# Fitting a minibinder to a charged site on an actinomycete transcriptional regulator

How does a small helical protein hold on to a surface where nonpolar groups sit side by side with charges? The site on this target, a transcriptional regulator from Actinomycetes, mixes tryptophan, leucine and proline with lysines, arginines and acidic residues. A binder has to balance burying hydrophobic surface against the cost of stripping water from charged groups.

Target sequence: MTETPTSSDTGSAHGGPPMKPLTAAKKLAIYLPAAPAEFRETPLSHDAFVALQKDPPEWLRTLWREGPHPRPEVARRLGVTIAALKRNDLDRPLTSEEISRLLAAPPEWLTAERRQFAEQKGAAAADDADTGDSTPDDGPGAAAAAGR

Starting binder, 94 residues: PSLYERVLERAFEDVGQFFVEKRGISPRAGVEFARVIQREQGITRGDVLEMIRENPTEEEQAEAVTTRLYREFYRMPEEEREGYIRIFKARSRQ

In silico complex, binder last:
């Protein structure tokens, strides 16, 4: 008898509140102020949260496709760290179009940050020539590069 | 299995089950499809490790990965999504 998903009920509806809109937005990787008022104002049950992901309404599909995107996604698509965004006063949500324009005509700081990030990845790969004293993944090295 | 492996496997199974339920893709093909989404959309090991760090429970960690997989799937152009669905439906019949 395989486990059915009955053990996940809250046990007490009054003791387990629905997910706050900001928490739901963070988990969905969307920028809350860009969501419809109904979503921004209404706590979301876990069941509704799961259903939303499986059959996302047009507004959610649009946010995922076009943004505005939250900081981690902006950093990833620009090829920089979140710290680099903060240093250059771009620590805000950006749309896919804004990201594309930055990549097509990068300002000097973005070109430098992208080069540094790429060099850190290249240096980390080169250091894995089987003679290194450690074989780290890219996490700590990338964060250190961001601190320039 | 490691925490990383458990979280990732659970997320692949959850997304795969969605494809079973919604598109009639076999369980094995659905898991394979979820893995293809991860690879083709550039969801790195570092991305998954950060999701693990940001979430306190294994269930929430797997949910974060699942949400990322849905987001990347729905970011694809519709024509590309339907092409993948057709491929994995065909694999389900074999």

All structures and binding outcomes here are computational estimates, and none has been measured. Each mutant makes one substitution in the current lead, the best design up to that point.

## Helix 1 beside target K54

The D14->E mutant is predicted to bind the target more tightly than the starting design. Binder D14, on helix 1, has no stable contact with the target, whereas glutamate, longer by a methylene, just grazes target K54. Binder Y74 also begins to pack against that lysine. The extra reach may bring the negative charge usefully near K54, although so light a contact makes this a tentative explanation. E14 is carried forward in the new lead.

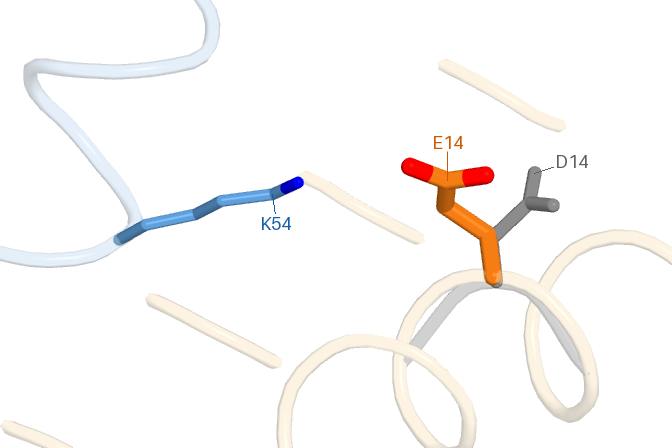
D14->E beside target K54, with the earlier binder overlaid on the new pose, the old side chain in gray, the new one in orange and the target in blue. Only one of the repeated predictions is pictured each time, with dashes for its possible hydrogen bonds; the discussion ignores those that don't recur across predictions.

F18->H is computed to be binding-neutral. Binder F18 rests against target K54. Histidine keeps that contact and adds a hydrogen bond to the lysine's backbone, but the binder shifts and its Y74 stops packing against K54. The gain and the loss may cancel, and the current lead keeps F18.

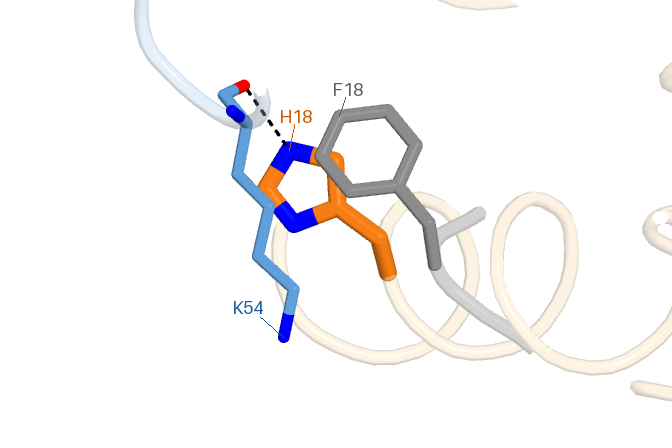
F18->H next to target K54.

Consider F18->L. Relative to the current lead, predicted affinity is neither raised nor lowered. Leucine lies against target K54 as phenylalanine does, in a shifted pose. This contact apparently does not require an aromatic ring, and the substitution is not kept.

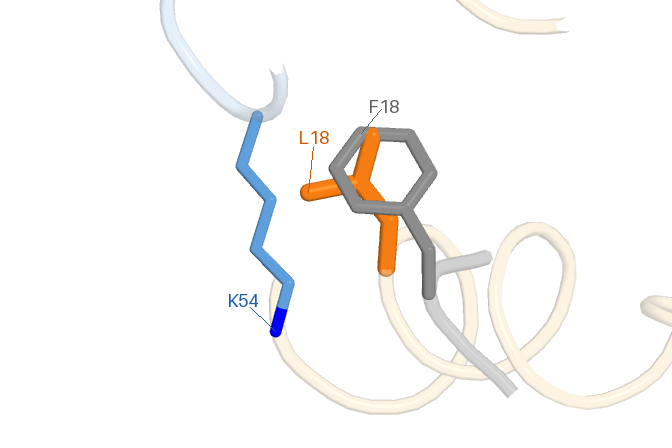
F18->L next to target K54.

## Position 74 and the supporting helices

The modelled verdict on Y74->R is sharply reduced binding. Binder Y74, on helix 4, nestles against target K54, P56, R61 and W64 and hydrogen-bonds to the backbone of K54. With arginine there is no reliable placement of the binder, so the new contacts cannot be described. Losing the ring and bringing a positive charge toward target K54 and R61 are both plausible costs. Y74 stays.

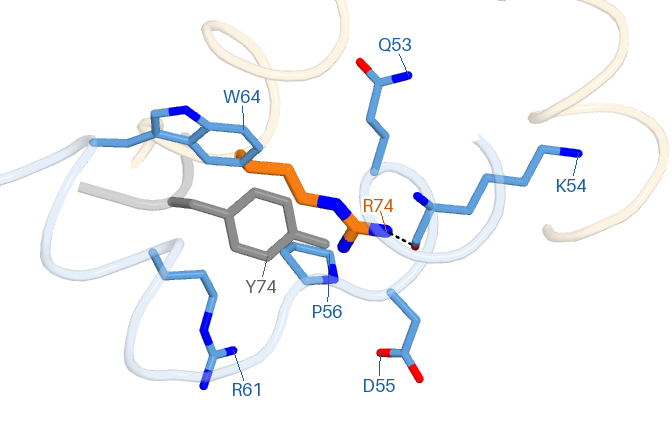
Y74->R among target Q53, K54, D55, P56, R61 and W64.

L3->A makes no predicted difference to complex formation. Neither leucine nor alanine at this position, near the start of binder helix 1, holds a lasting contact with the target. The pose moves, but the leucine's bulk seems to contribute little to binding. The current lead is unchanged.

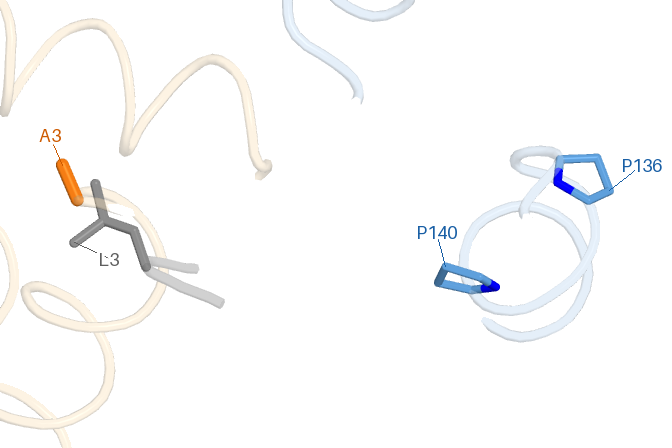
L3->A with target P136 and P140.

If L49->Y goes ahead, the mutant is expected to match the current lead. Position 49, on binder helix 3, engages the target with neither side chain. The model accommodates the larger, more polar ring with a change of pose but no benefit, so L49 remains.

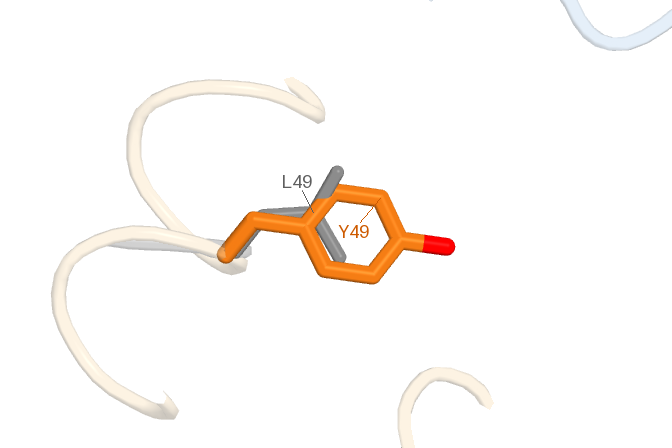
L49->Y, with the earlier binder overlaid on the new pose and no target residue near enough to draw.

The I52->W mutant is predicted to bind less tightly than the current lead. This helix 3 position has no persistent target contact before or after, so the contacts do not explain the loss. A bulky indole might disturb the packing of the binder's own helices, but that is conjecture. I52 is retained.

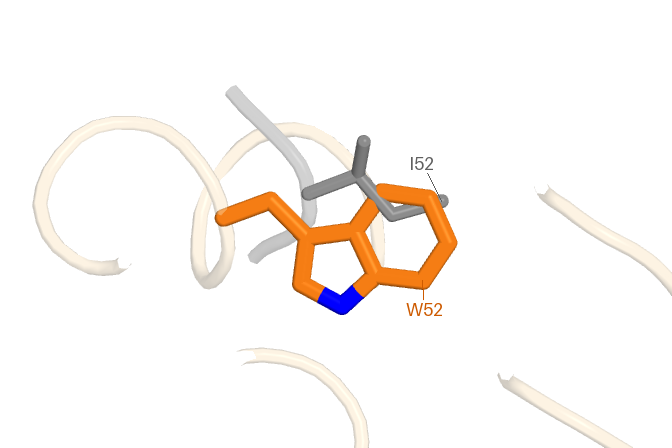
I52->W, with the earlier binder superimposed on the new pose and no target residue within drawing range.

Y74->L is a large computed loss for binding. Leucine has neither the flat ring that tyrosine sets among target K54, P56, R61 and W64 nor a hydroxyl for hydrogen bonding, and the mutant yields no trustworthy bound arrangement. Since an uncharged replacement also fares badly, charge repulsion cannot be the whole story at this position. Both results suggest a need for tyrosine's shape, its hydrogen bond or both, and Y74 is kept.

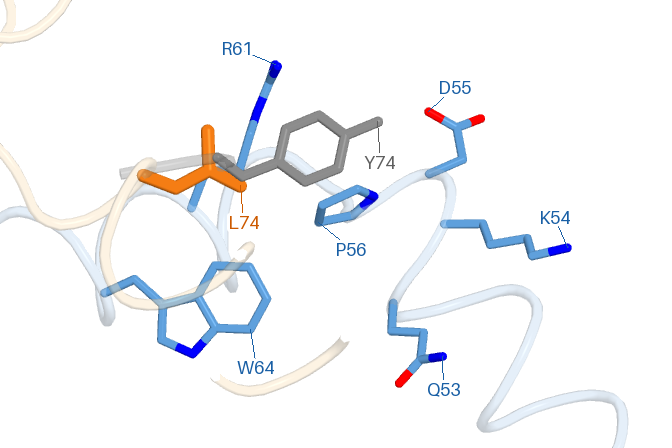
Y74->L among target Q53, K54, D55, P56, R61 and W64.

## Charged side chains on helices 4 and 1

Consider R71->W. Relative to the current lead, modelled affinity is lowered. Binder R71, on helix 4, lies against target A29 and W64 and forms a salt bridge with target E73, while sitting near the like charge of target R76. Tryptophan packs against A29, W64 and E73 but cannot form the bridge. New salt bridges appear elsewhere, from binder D47 to target R76 and from binder R68 to target E73, yet the mutant still falls short. The large, rigid indole may fit this space poorly, and it is not adopted.

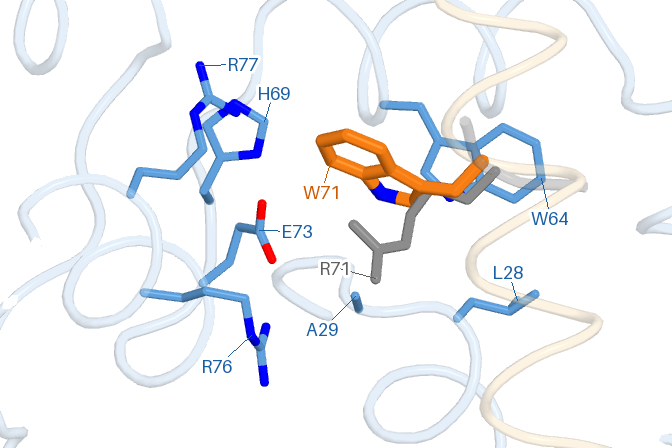
R71->W with target L28, A29, W64, H69, E73, R76 and R77.

The computed verdict on E59->N is unchanged binding. Binder E59 lies early in helix 4 and makes no sustained contact with the target, nor does the asparagine replacing it. Although the pose shifts, the negative charge here seems to matter little. The current lead keeps E59.

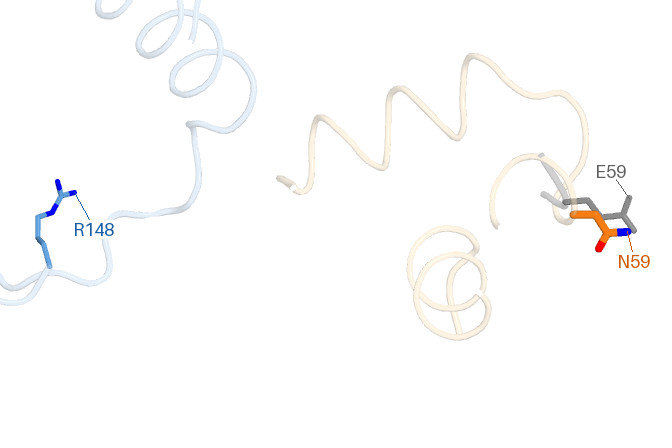
E59->N with target R148.

E21->D has no appreciable consequence for predicted complex formation. Binder E21, on helix 1, only brushes target K54, and the shorter aspartate loses that touch while keeping the charge. Such a marginal contact is probably worth little, and the substitution is set aside.

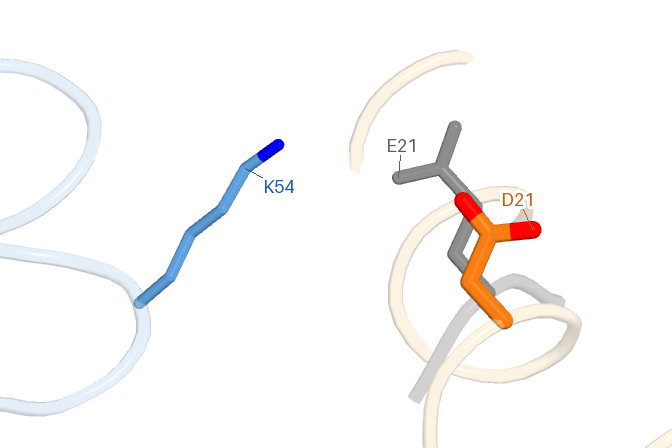
E21->D near target K54.

If R71->N goes ahead, the current lead is expected to be the better binder by a wide margin. Asparagine still touches target W64 and makes a hydrogen bond to the backbone of target L28, but it gives up arginine's packing against target A29 and the salt bridge to target E73. A short, polar amide probably offers too little nonpolar surface in return, and it is costly to dehydrate. The new hydrogen bond does not rescue the mutant, which is dropped.

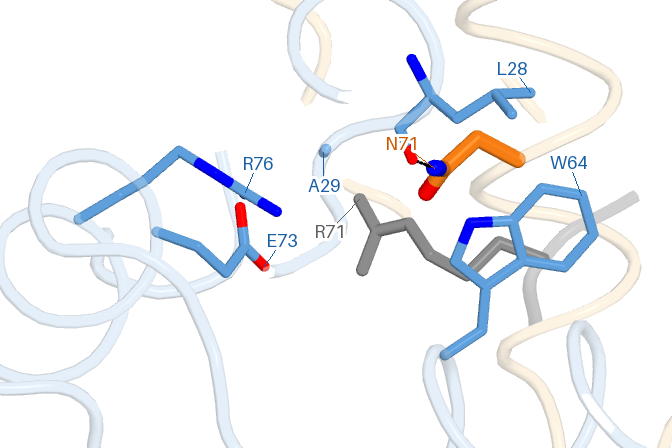
R71->N with target L28, A29, W64, E73 and R76.

The R75->E mutant is predicted to bind about as tightly as the current lead. Binder R75, on helix 4, leans on target W64 and hydrogen-bonds to its backbone, but lies close to the positive target R77. Glutamate keeps the packing, loses the hydrogen bond and forms a salt bridge with R77. The pose also shifts, leaving binder R71 near that same target arginine. The improved charge pairing may be offset by these other changes, and R75 stays.

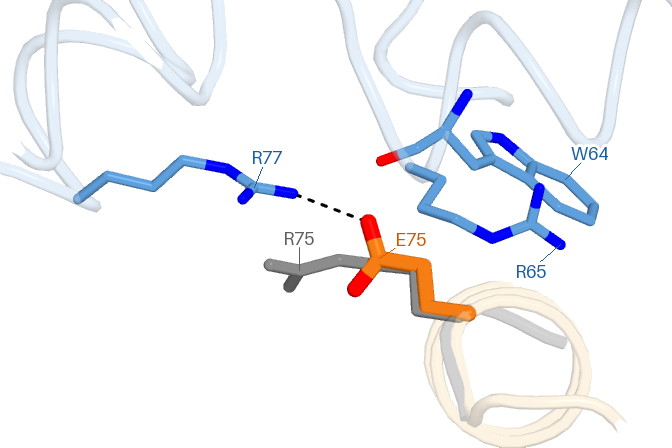
R75->E with target W64, R65 and R77.

## The periphery on helices 1 and 3

L3->W is binding-neutral in the model. The binder settles differently, but tryptophan finds no more of a foothold on the target than leucine does. Together with the alanine mutant, this suggests that side-chain size at binder position 3 matters little. The current lead retains L3.

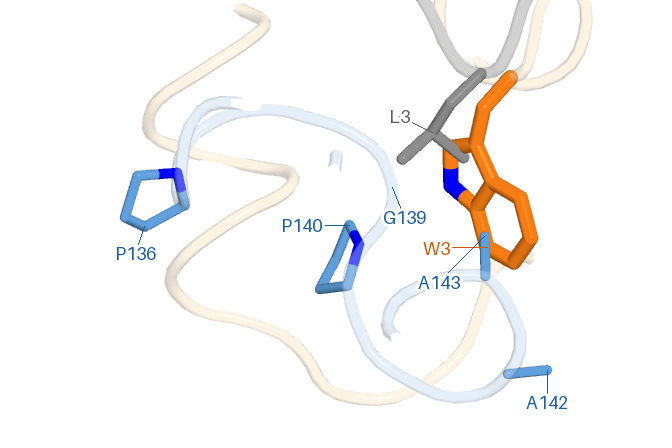
L3->W with target P136, G139, P140, A142 and A143.

Consider E5->A. Expected affinity is neither higher nor lower than that of the current lead. Position 5 on binder helix 1 has no regular partner on the target as either glutamate or alanine, which fits the lack of effect from removing its charge. The substitution is not carried forward.

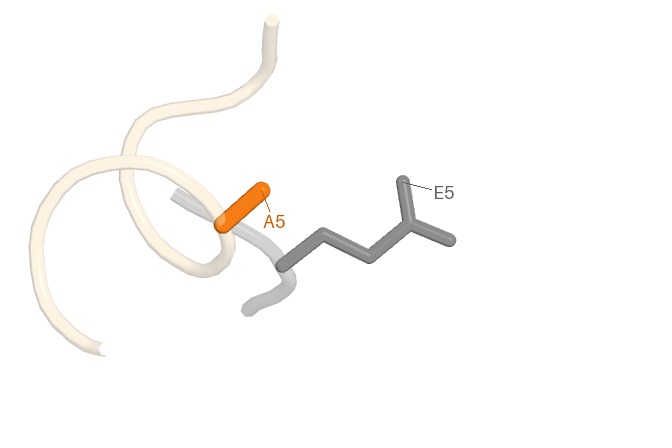
E5->A, with no target residue close enough to show.

The predicted verdict on G46->Q is reduced binding. Neither glycine nor glutamine at this position on binder helix 3 makes a stable target contact, so no lost interaction there accounts for the result. The pose does shift. Glycine permits tight packing and backbone angles that other residues disfavor, and either might matter here. G46 remains.

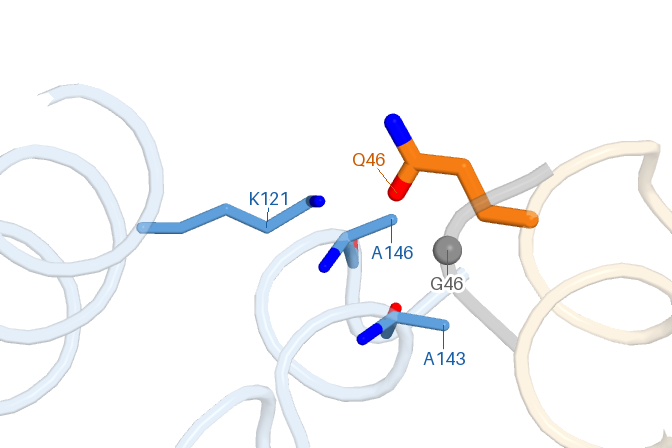
G46->Q with target K121, A143 and A146.

## Helix 4 opposite target L28, W64 and H46

For R71->I, the predicted consequence for complex formation is a gain. Isoleucine gives up the salt bridge to target E73 and the contact with target A29, and packs against target L28 and W64. It also removes a positive charge from beside target R76. In the shifted pose, binder D47 rests against R76 and forms a salt bridge with it, while binder R68 pairs with E73.

The same salt bridges appear in the tryptophan mutant, and both tryptophan and asparagine remove the positive charge, yet both lower predicted binding. The likeliest distinction is therefore the fit of a compact, branched hydrocarbon against target L28 and W64. I71 joins E14 in the current lead.

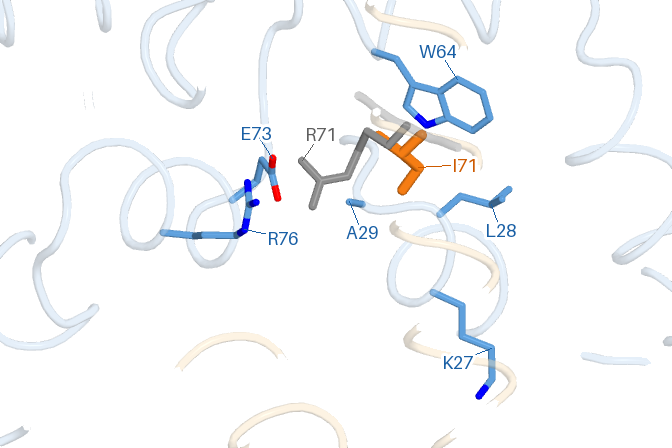
R71->I with target K27, L28, A29, W64, E73 and R76.

If E63->N goes ahead, the mutant is expected to equal this updated lead. Binder E63, on helix 4, touches target H46 and hydrogen-bonds to it, whereas asparagine keeps no firm contact. The pose moves, and binder T67 also loses its packing against target Q53. The contacts do not show why these losses cost so little, though they may simply be weak interactions. E63 is kept.

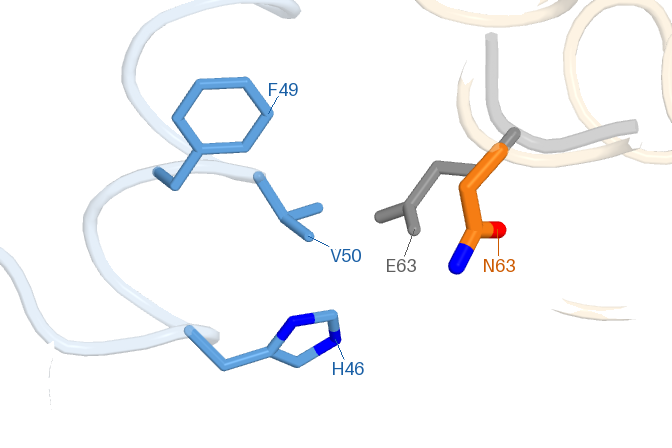
E63->N with target H46, F49 and V50.

## The interface as a whole

The best design overall is D14->E/R71->I. It is predicted to bind far better than the starting design, and its interface is modelled with confidence.

Final sequence: PSLYERVLERAFEEVGQFFVEKRGISPRAGVEFARVIQREQGITRGDVLEMIRENPTEEEQAEAVTTRLYIEFYRMPEEEREGYIRIFKARSRQ

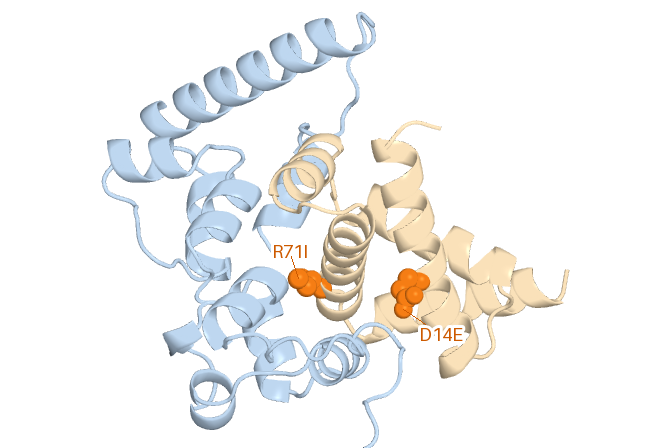
The final complex, with the target in pale blue, the binder in pale orange and the substituted side chains E14 and I71 as orange spheres.

The predictions favor an interface carried by binder helix 4. Position 74 calls for tyrosine, which packs among target K54, P56, R61 and W64 and hydrogen-bonds to the K54 backbone. Position 71 does best with a medium-sized aliphatic side chain, isoleucine among those tried, against target L28 and W64. Binder T67 and Y70 extend this face across target L28, Q53 and K54, although neither is tested by substitution.

Around that core, the models favor glutamate over aspartate at binder position 14, within reach of target K54. The final pose also pairs binder D47 and E72 with target R76, and binder R68 with target E73, but the separate worth of these bridges is unknown. Binder positions 18, 63 and 75 tolerate the replacements tried despite touching the target, as do the more peripheral positions 3, 5, 21, 49 and 59.

The predictions argue against arginine or leucine at binder position 74, and against a short amide or a bulky indole at 71. They also favor leaving binder G46 and I52 alone, since larger side chains there weaken computed binding even without a steady contact with the target.